Biochemist: The target is called Conserved domain protein, and its sequence is: MNLNELRDRAYKTACEHGWHEEEYSNEHYLCLVISELMEALEADRKRMHAFRNPFEDFISRFTKDPEHAYKVAFDEYIKDTVEDELADAVIRLLDWHGVYGIQLDGSCLEYEVIEEYSRIYKDKTFTESVFNIVASVISFEIQVAFLKIFGLAMHLGIDIHWHIEKKMRYNELRSYKHGNKKY

The starting minibinder is: MRRRERRRREIRELIKLADAFKTLVKKEIRLLSRQGDAPGLRRVAEGIKEIARQRLKNFSNPAERAIIRVFVSSLLLLIKRALEEIRRRRR

A model of the two together, with the target as the first chain:
Amino acid sequence: MNLNELRDRAYKTACEHGWHEEEYSNEHYLCLVISELMEALEADRKRMHAFRNPFEDFISRFTKDPEHAYKVAFDEYIKDTVEDELADAVIRLLDWHGVYGIQLDGSCLEYEVIEEYSRIYKDKTFTESVFNIVASVISFEIQVAFLKIFGLAMHLGIDIHWHIEKKMRYNELRSYKHGNKKY
Amino acid sequence: MRRRERRRREIRELIKLADAFKTLVKKEIRLLSRQGDAPGLRRVAEGIKEIARQRLKNFSNPAERAIIRVFVSSLLLLIKRALEEIRRRRR
């Protein structure tokens, strides 16, 4: 996975949908990351999990309007799940990097390093795990925050790369400013 | 699987060492920031970049290189923020 390519894609999509028309602080963007992590926590409380196979089956069967089918399948099987919200937090972090033009080194997401970070969750609840990640975001330990999110996904058996890709595609298909949100 | 266990231990130890060094440098960054010492912050940033260049020059292990880059990125971001804060206070 090339983080700089994902960052550029996330930032481009956000700009095309109007999200960077205002100048906002670092805290603003990082608070949006935290918001997605809280949504992941809420999804866990509600036991909301993604259904990858039904999603893929749906889009394979309804090919006449593939963009519409994708949005419908995503809304039904992926949206607002633990998996989706963790992916969304990563996308928000990538977007923040795009605003500041910070170069990301894809080598920071090496499997063996992520594996080591996945071990921090061994004896933690989901809420304690999210709290640990939020602490890194608040402290501006952003590369560690990436590693911690990818580590949590690994700990939970989530294919977060798949979810990031699917969410980015979903965002590309959505309307300007995603349902008339202020930000 | 003794080689894999040794490698995991080496990665863990490097992360711990990097975290310890980061803690020391963070104290210096915070002190310089409170003093409004922008030139001092720039000198620390250049020192960190030089240390990283030297370490990465000799490492071929992707995981070790990743750890060094995470450490460097963390400190450079903190310095960038400190410099921006000093500029903001001077306006």

Structural biologist: Every structure and binding outcome here is predicted by computation, and none is measured.

Biochemist: What does L78F do, in the binder's third helix?

Structural biologist: It is predicted to bind better. Neither leucine nor phenylalanine keeps a steady contact with the target, so the contacts don't explain the gain. Phe78 joins the parent sequence, the best design so far, against which each new variant is compared.

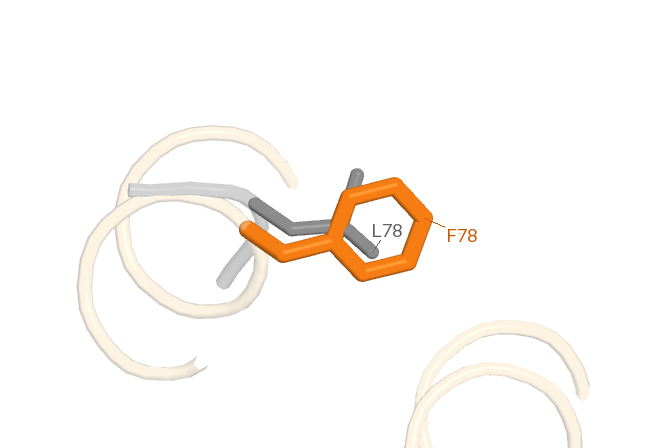
L78F, with the old side chain gray and the new one orange; target residues, blue in these close-ups, are too distant to appear. In every panel, a dashed line is a polar contact in that particular model; only those that persist from model to model count as bonds in the text.

Biochemist: And I67K, in the same helix?

Structural biologist: That is computed to be highly unfavorable. The binder's Ile67 rests against the target's Val113, whereas the lysine variant cannot be placed on the target with confidence. Putting a charge into this hydrophobic contact is probably costly.

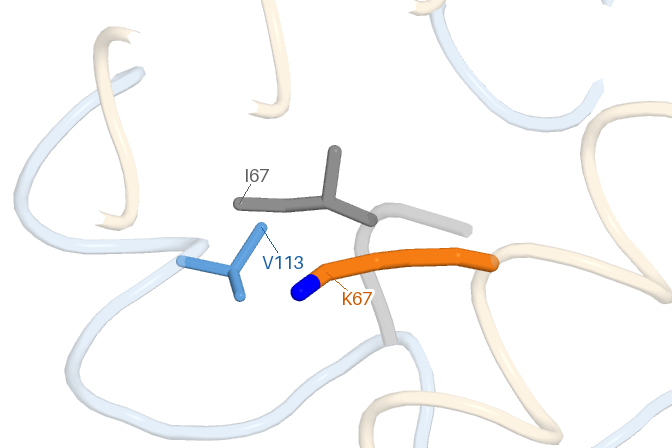
I67K beside the target's Val113.

Biochemist: How does K22A fare, in the first helix?

Structural biologist: It is predicted to bind worse. The binder's Lys22 forms a salt bridge with the target's Glu141, while alanine is short, uncharged and makes no lasting contact. The binder's Ser74 also loses its hydrogen bond to Glu141. Its Phe71 gains contact with the target's Val144, but that apparently cannot compensate.

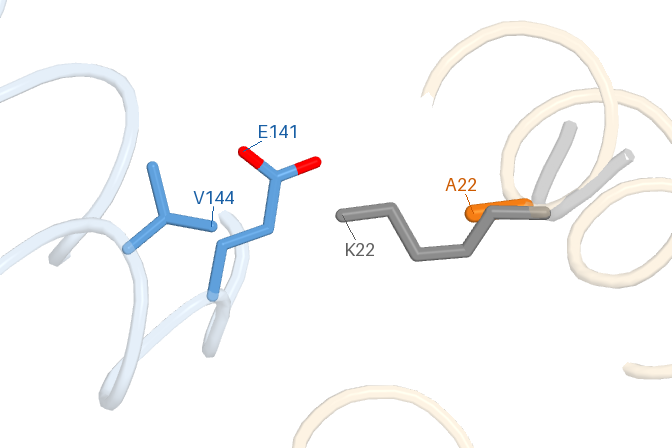
K22A with the target's Glu141 and Val144.

Biochemist: What about I11N, earlier in that helix?

Structural biologist: The change is predicted to destabilize the complex. Ile11 of the binder lies against the target's Glu112 and Glu116, presumably using their nonpolar stems. With the more polar asparagine, the binder shifts and this residue only grazes the target's Tyr100. The binder's Arg8 also loses a salt bridge to Glu115, and its Arg12 and Val70 lose contact with Glu116 and Gln143, respectively.

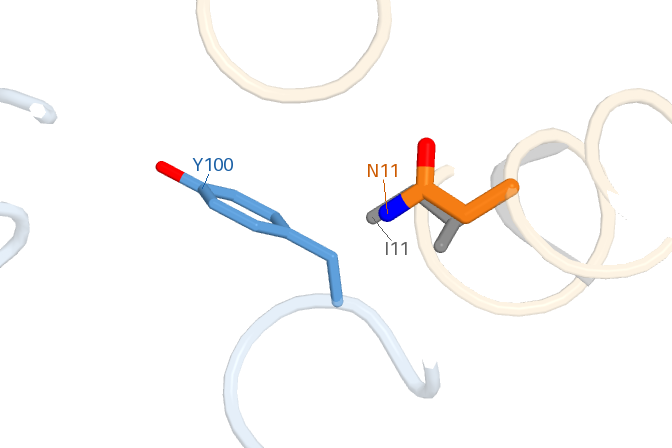
I11N near the target's Tyr100, with the old binder laid onto the new pose.

Biochemist: Back in the third helix, what comes of S74D?

Structural biologist: This variant is predicted to bind better. The binder's serine hydrogen-bonds to the target's Glu141. Aspartate sits against the target's Glu141 and Gln143 and hydrogen-bonds to the backbone of Ile142 and Gln143. Backbone amides near the start of a helix are good partners for a carboxylate, which may explain why an acid suits a spot so close to a glutamate. Asp74 is carried forward.

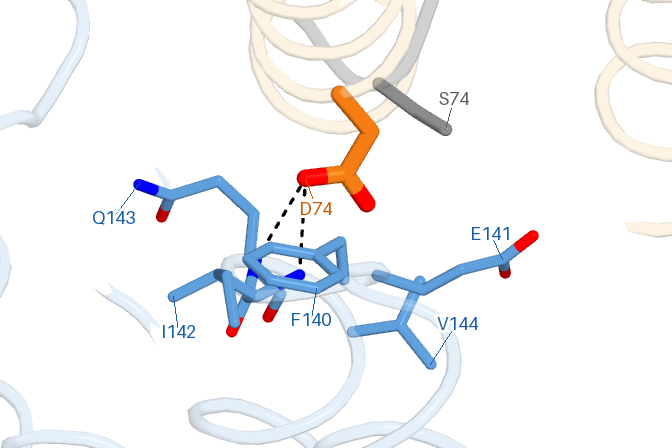
S74D beside the target's Phe140 through Val144.

Biochemist: Does R4Q matter, near the start of the first helix?

Structural biologist: Predicted binding is essentially unchanged. Neither arginine nor glutamine holds a steady target contact in this comparison, so the charge seems dispensable. The parent sequence keeps Arg4.

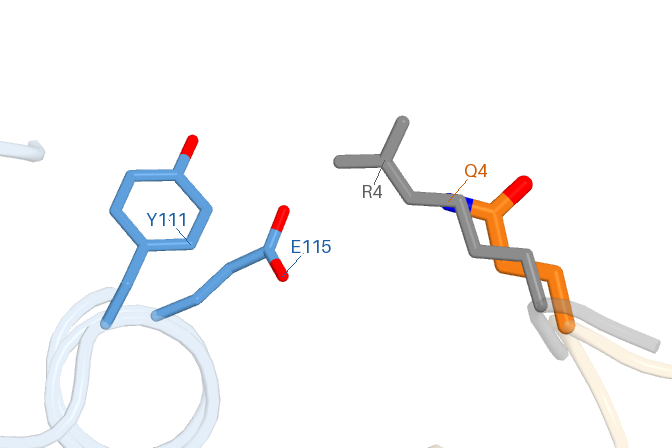
R4Q with the target's Tyr111 and Glu115.

Biochemist: What happens with D74W?

Structural biologist: It is predicted to bind far worse. Tryptophan leans on the target's Phe140 and Glu141 and hydrogen-bonds to the Phe140 backbone, but gives up aspartate's bonds to the Ile142 and Gln143 backbone. The binder's Lys26 also loses its salt bridge to Glu141, although its Leu77 gains contact with Ile102. The bulky ring seems a poor substitute for a compact hydrogen-bond acceptor.

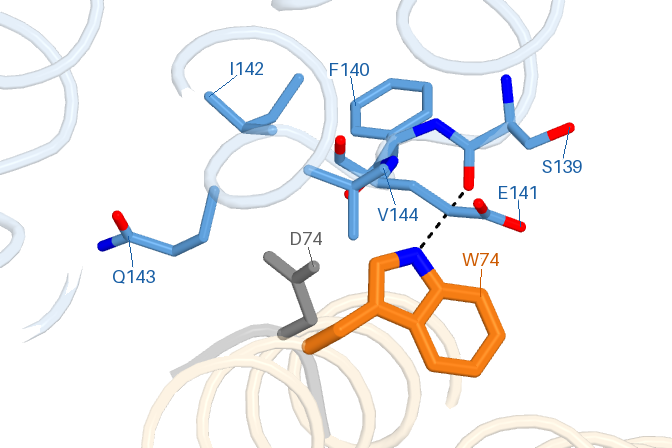
D74W alongside the target's Ser139 through Val144.

Biochemist: And I15Y, in the first helix?

Structural biologist: That is predicted to destabilize the complex greatly. The binder's Ile15 nestles against the target's Glu116 and Tyr117. With tyrosine, the binder adopts a different pose, and the ring meets the target's Tyr100 and Ile102 instead. I infer that the original site cannot accommodate it.

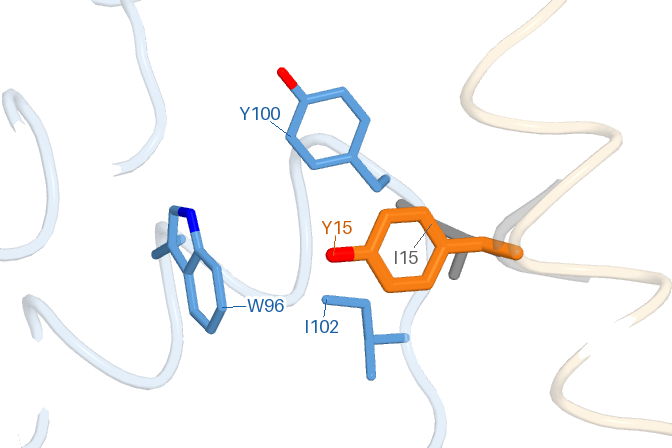
I15Y with the target's Trp96, Tyr100 and Ile102, the old binder laid onto the new pose.

Biochemist: What about P62R+K80R, toward opposite ends of the third helix?

Structural biologist: The pair is computed to be favorable. The binder's Pro62 simply contacts the target's Glu110, while arginine forms a salt bridge with it. The binder's Lys80 only brushes the target's Tyr100, while arginine lies against it and hydrogen-bonds to its backbone. Either change could be responsible, and both enter the parent sequence.

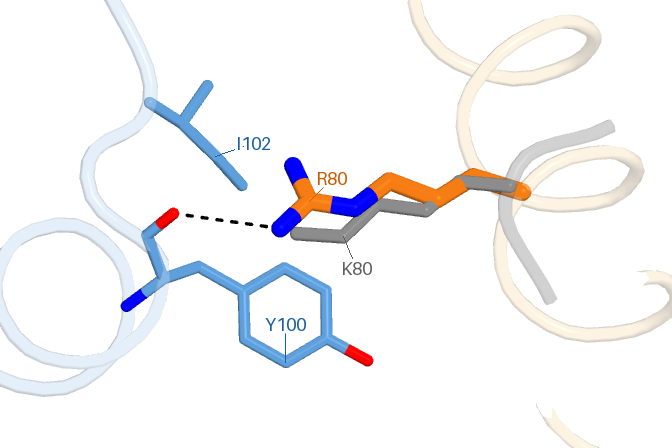
K80R near the target's Tyr100 and Ile102.

Biochemist: How does R62N+F71Y turn out, also in that helix?

Structural biologist: It is predicted to bind worse. The binder's Asn62 still touches the target's Glu110 but cannot form the salt bridge. Its Tyr71 keeps phenylalanine's contact with the target's Val144 and adds a hydrogen bond to Tyr117. Elsewhere, the binder's Arg8 and Arg12 gain salt bridges to Glu115 and Glu116, while its Ala66 and Val70 leave Ser107. This variant alone cannot assign the loss to either change.

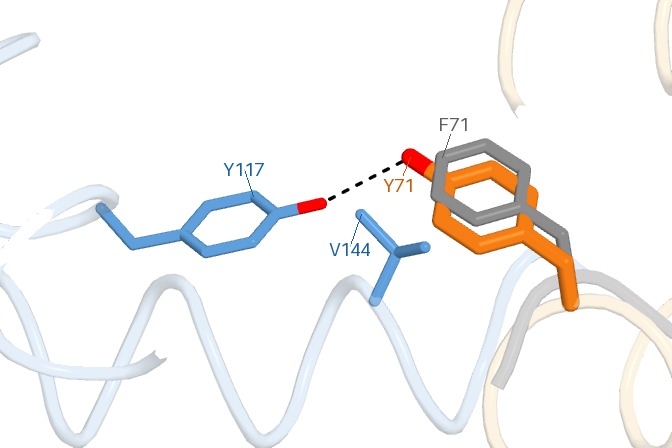
F71Y with the target's Tyr117 and Val144.

Biochemist: And F71Y by itself?

Structural biologist: It too is computed to be unfavorable. The hydrogen bond to the target's Tyr117 appears again and the Val144 contact remains, but the binder's Val70 loses touch with the target's Ser107. The hydroxyl may nudge the helix, or cost more to strip of water than its bond repays. Phe71 stays.

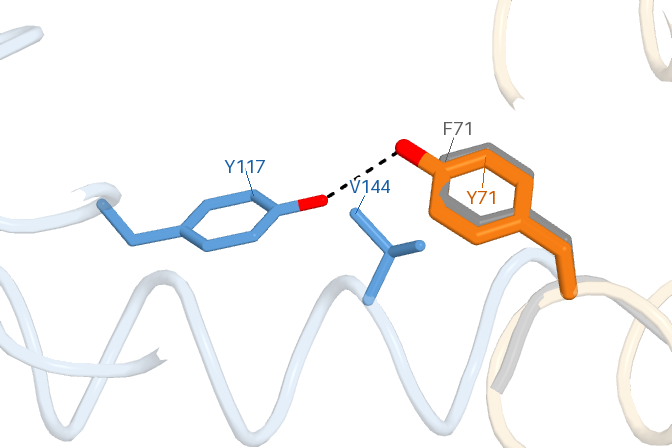
F71Y alone, beside the target's Tyr117 and Val144.

Biochemist: What does R81K do, farther along the third helix?

Structural biologist: The variant is predicted to bind about as well as the parent sequence. The binder's Arg81 contacts the target's Asn26 and Phe140 and forms a salt bridge with Glu27; lysine keeps only Phe140. Other contacts rearrange, including a new salt bridge from the binder's Arg69 to the target's Asp105, which may offset the loss. Arg81 remains.

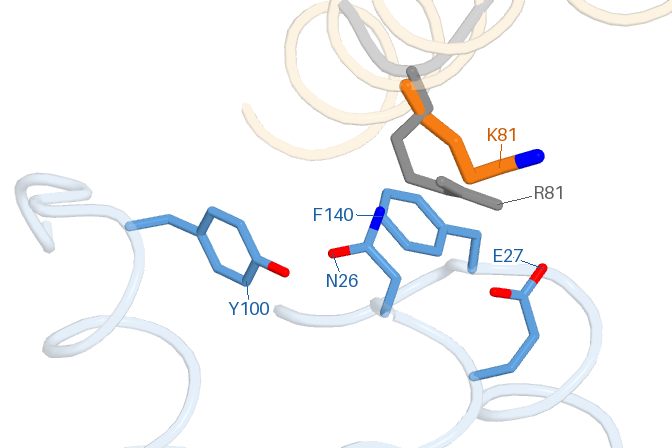
R81K among the target's Asn26, Glu27, Tyr100 and Phe140.

Biochemist: And R7K, in the first helix?

Structural biologist: Its computed effect is neutral, and it is not kept. Lysine preserves arginine's contact and salt bridge with the target's Glu112, though the binder's Ile11 slips off that residue. Either positive side chain appears to serve.

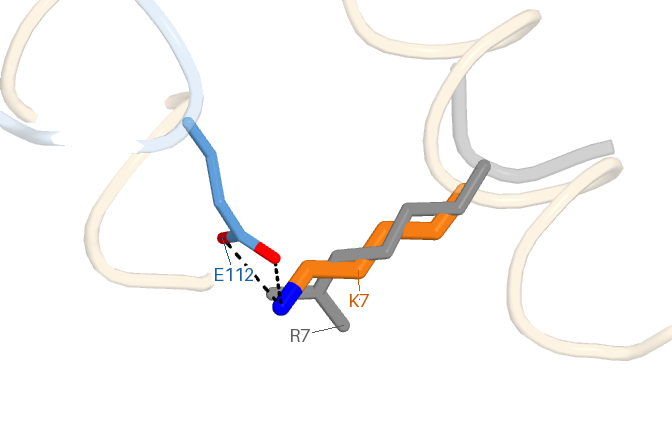
R7K next to the target's Glu112.

Biochemist: What follows from L77T+R81H, in the third helix?

Structural biologist: Predicted stability hardly changes. The binder's Leu77 touches the target's Trp96 and Ile142, while the smaller threonine reaches only Trp96. The binder's His81 lacks the Glu27 salt bridge, but hydrogen-bonds to the target's Asn26 and stays against Phe140. The binder's Phe78 now meets Phe140 too, so gains and losses may balance. Neither change is adopted.

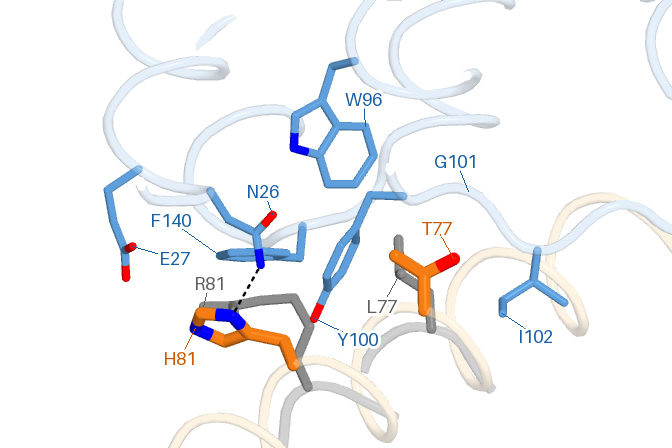
L77T+R81H with target residues including Asn26, Glu27, Trp96 and Phe140.

Biochemist: And R81H alone?

Structural biologist: Again, it is predicted to bind much like the parent sequence. Histidine keeps arginine's contacts with the target's Asn26 and Phe140, and hydrogen bonds to Asn26 and Glu27 replace the salt bridge. All the side chains tried here touch Phe140, and the salt bridge seems optional. The similar result with Thr77 suggests that the binder's position 77 is tolerant too. Arg81 stays.

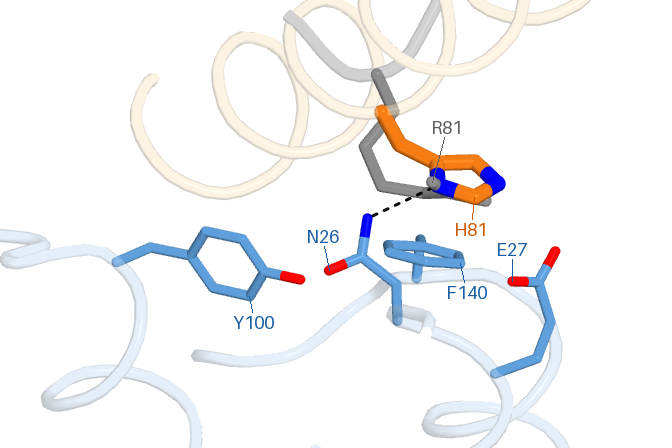
R81H with the target's Asn26, Glu27, Tyr100 and Phe140.

Biochemist: What about F78L, which restores the starting residue?

Structural biologist: The reversal is computed to be roughly neutral. Both side chains only skim the target's Ser139 and Phe140, though the binder's Lys26 loses a hydrogen bond to the Ser139 backbone. Phe78 is retained, but its earlier advantage does not show in this background.

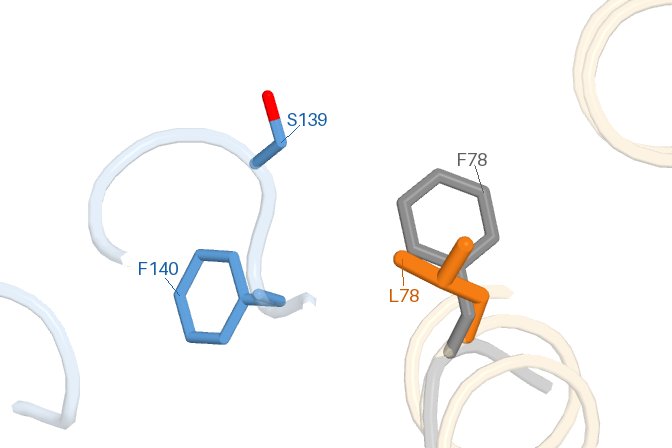
F78L near the target's Ser139 and Phe140.

Biochemist: And V70G, in the middle of the third helix?

Structural biologist: It is predicted to destabilize the complex severely. The binder's Val70 fits among the target's Ser107, Gln143, Val144 and Leu147, while glycine makes only glancing contact with Cys108 and Gln143. The binder's Phe71 also loses Val144, and its Asp74 no longer rests against Ile142. Glycine probably leaves a cavity and may loosen the helix.

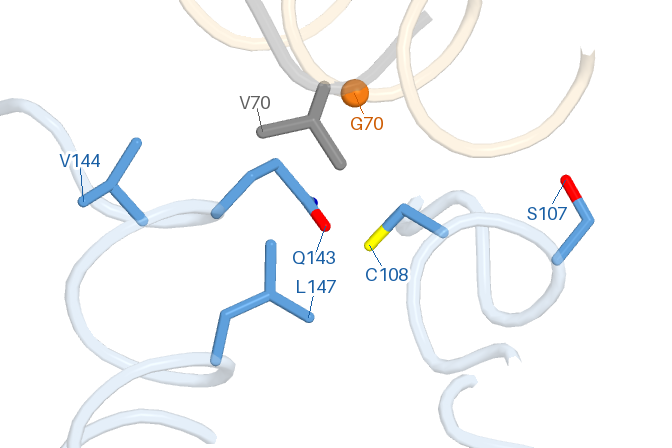
V70G among the target's Ser107, Cys108, Gln143, Val144 and Leu147.

Biochemist: Which design comes out best overall?

Structural biologist: The one carrying P62R+S74D+L78F+K80R. It has a confidently modelled interface and is predicted to bind far better than the start. Its sequence is: MRRRERRRREIRELIKLADAFKTLVKKEIRLLSRQGDAPGLRRVAEGIKEIARQRLKNFSNRAERAIIRVFVSDLLLFIRRALEEIRRRRR

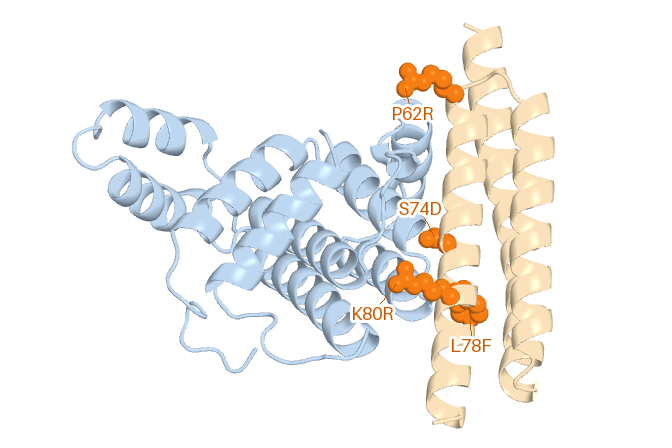
The final complex, with the target pale blue, the binder pale orange and the side chains that differ from the start as orange spheres.

Biochemist: So what does this target want from a binder?

Structural biologist: The predictions favor compact hydrophobic side chains at binder positions 11, 15, 67 and 70: Ile11 and Ile15 along the target's Glu112, Glu116 and Tyr117, Ile67 on Val113, and Val70 against Val144 and Leu147. Beside these, they favor the binder's Phe71 on Val144 and its Asp74, which in the final model hydrogen-bonds to the target backbone from Ile142 to Val144.

Around that core, they favor positive side chains facing the target's glutamates, most clearly the binder's Lys22 at Glu141. Its Arg62 at Glu110 and Arg80 at Tyr100 are supported as a pair. Binder positions 4, 7, 77, 78 and 81 look more forgiving.

The predictions argue against asparagine at binder position 11, lysine at 67, large rings at 15 or 74, an added hydroxyl at 71, and trimming away the side chain at 22 or 70.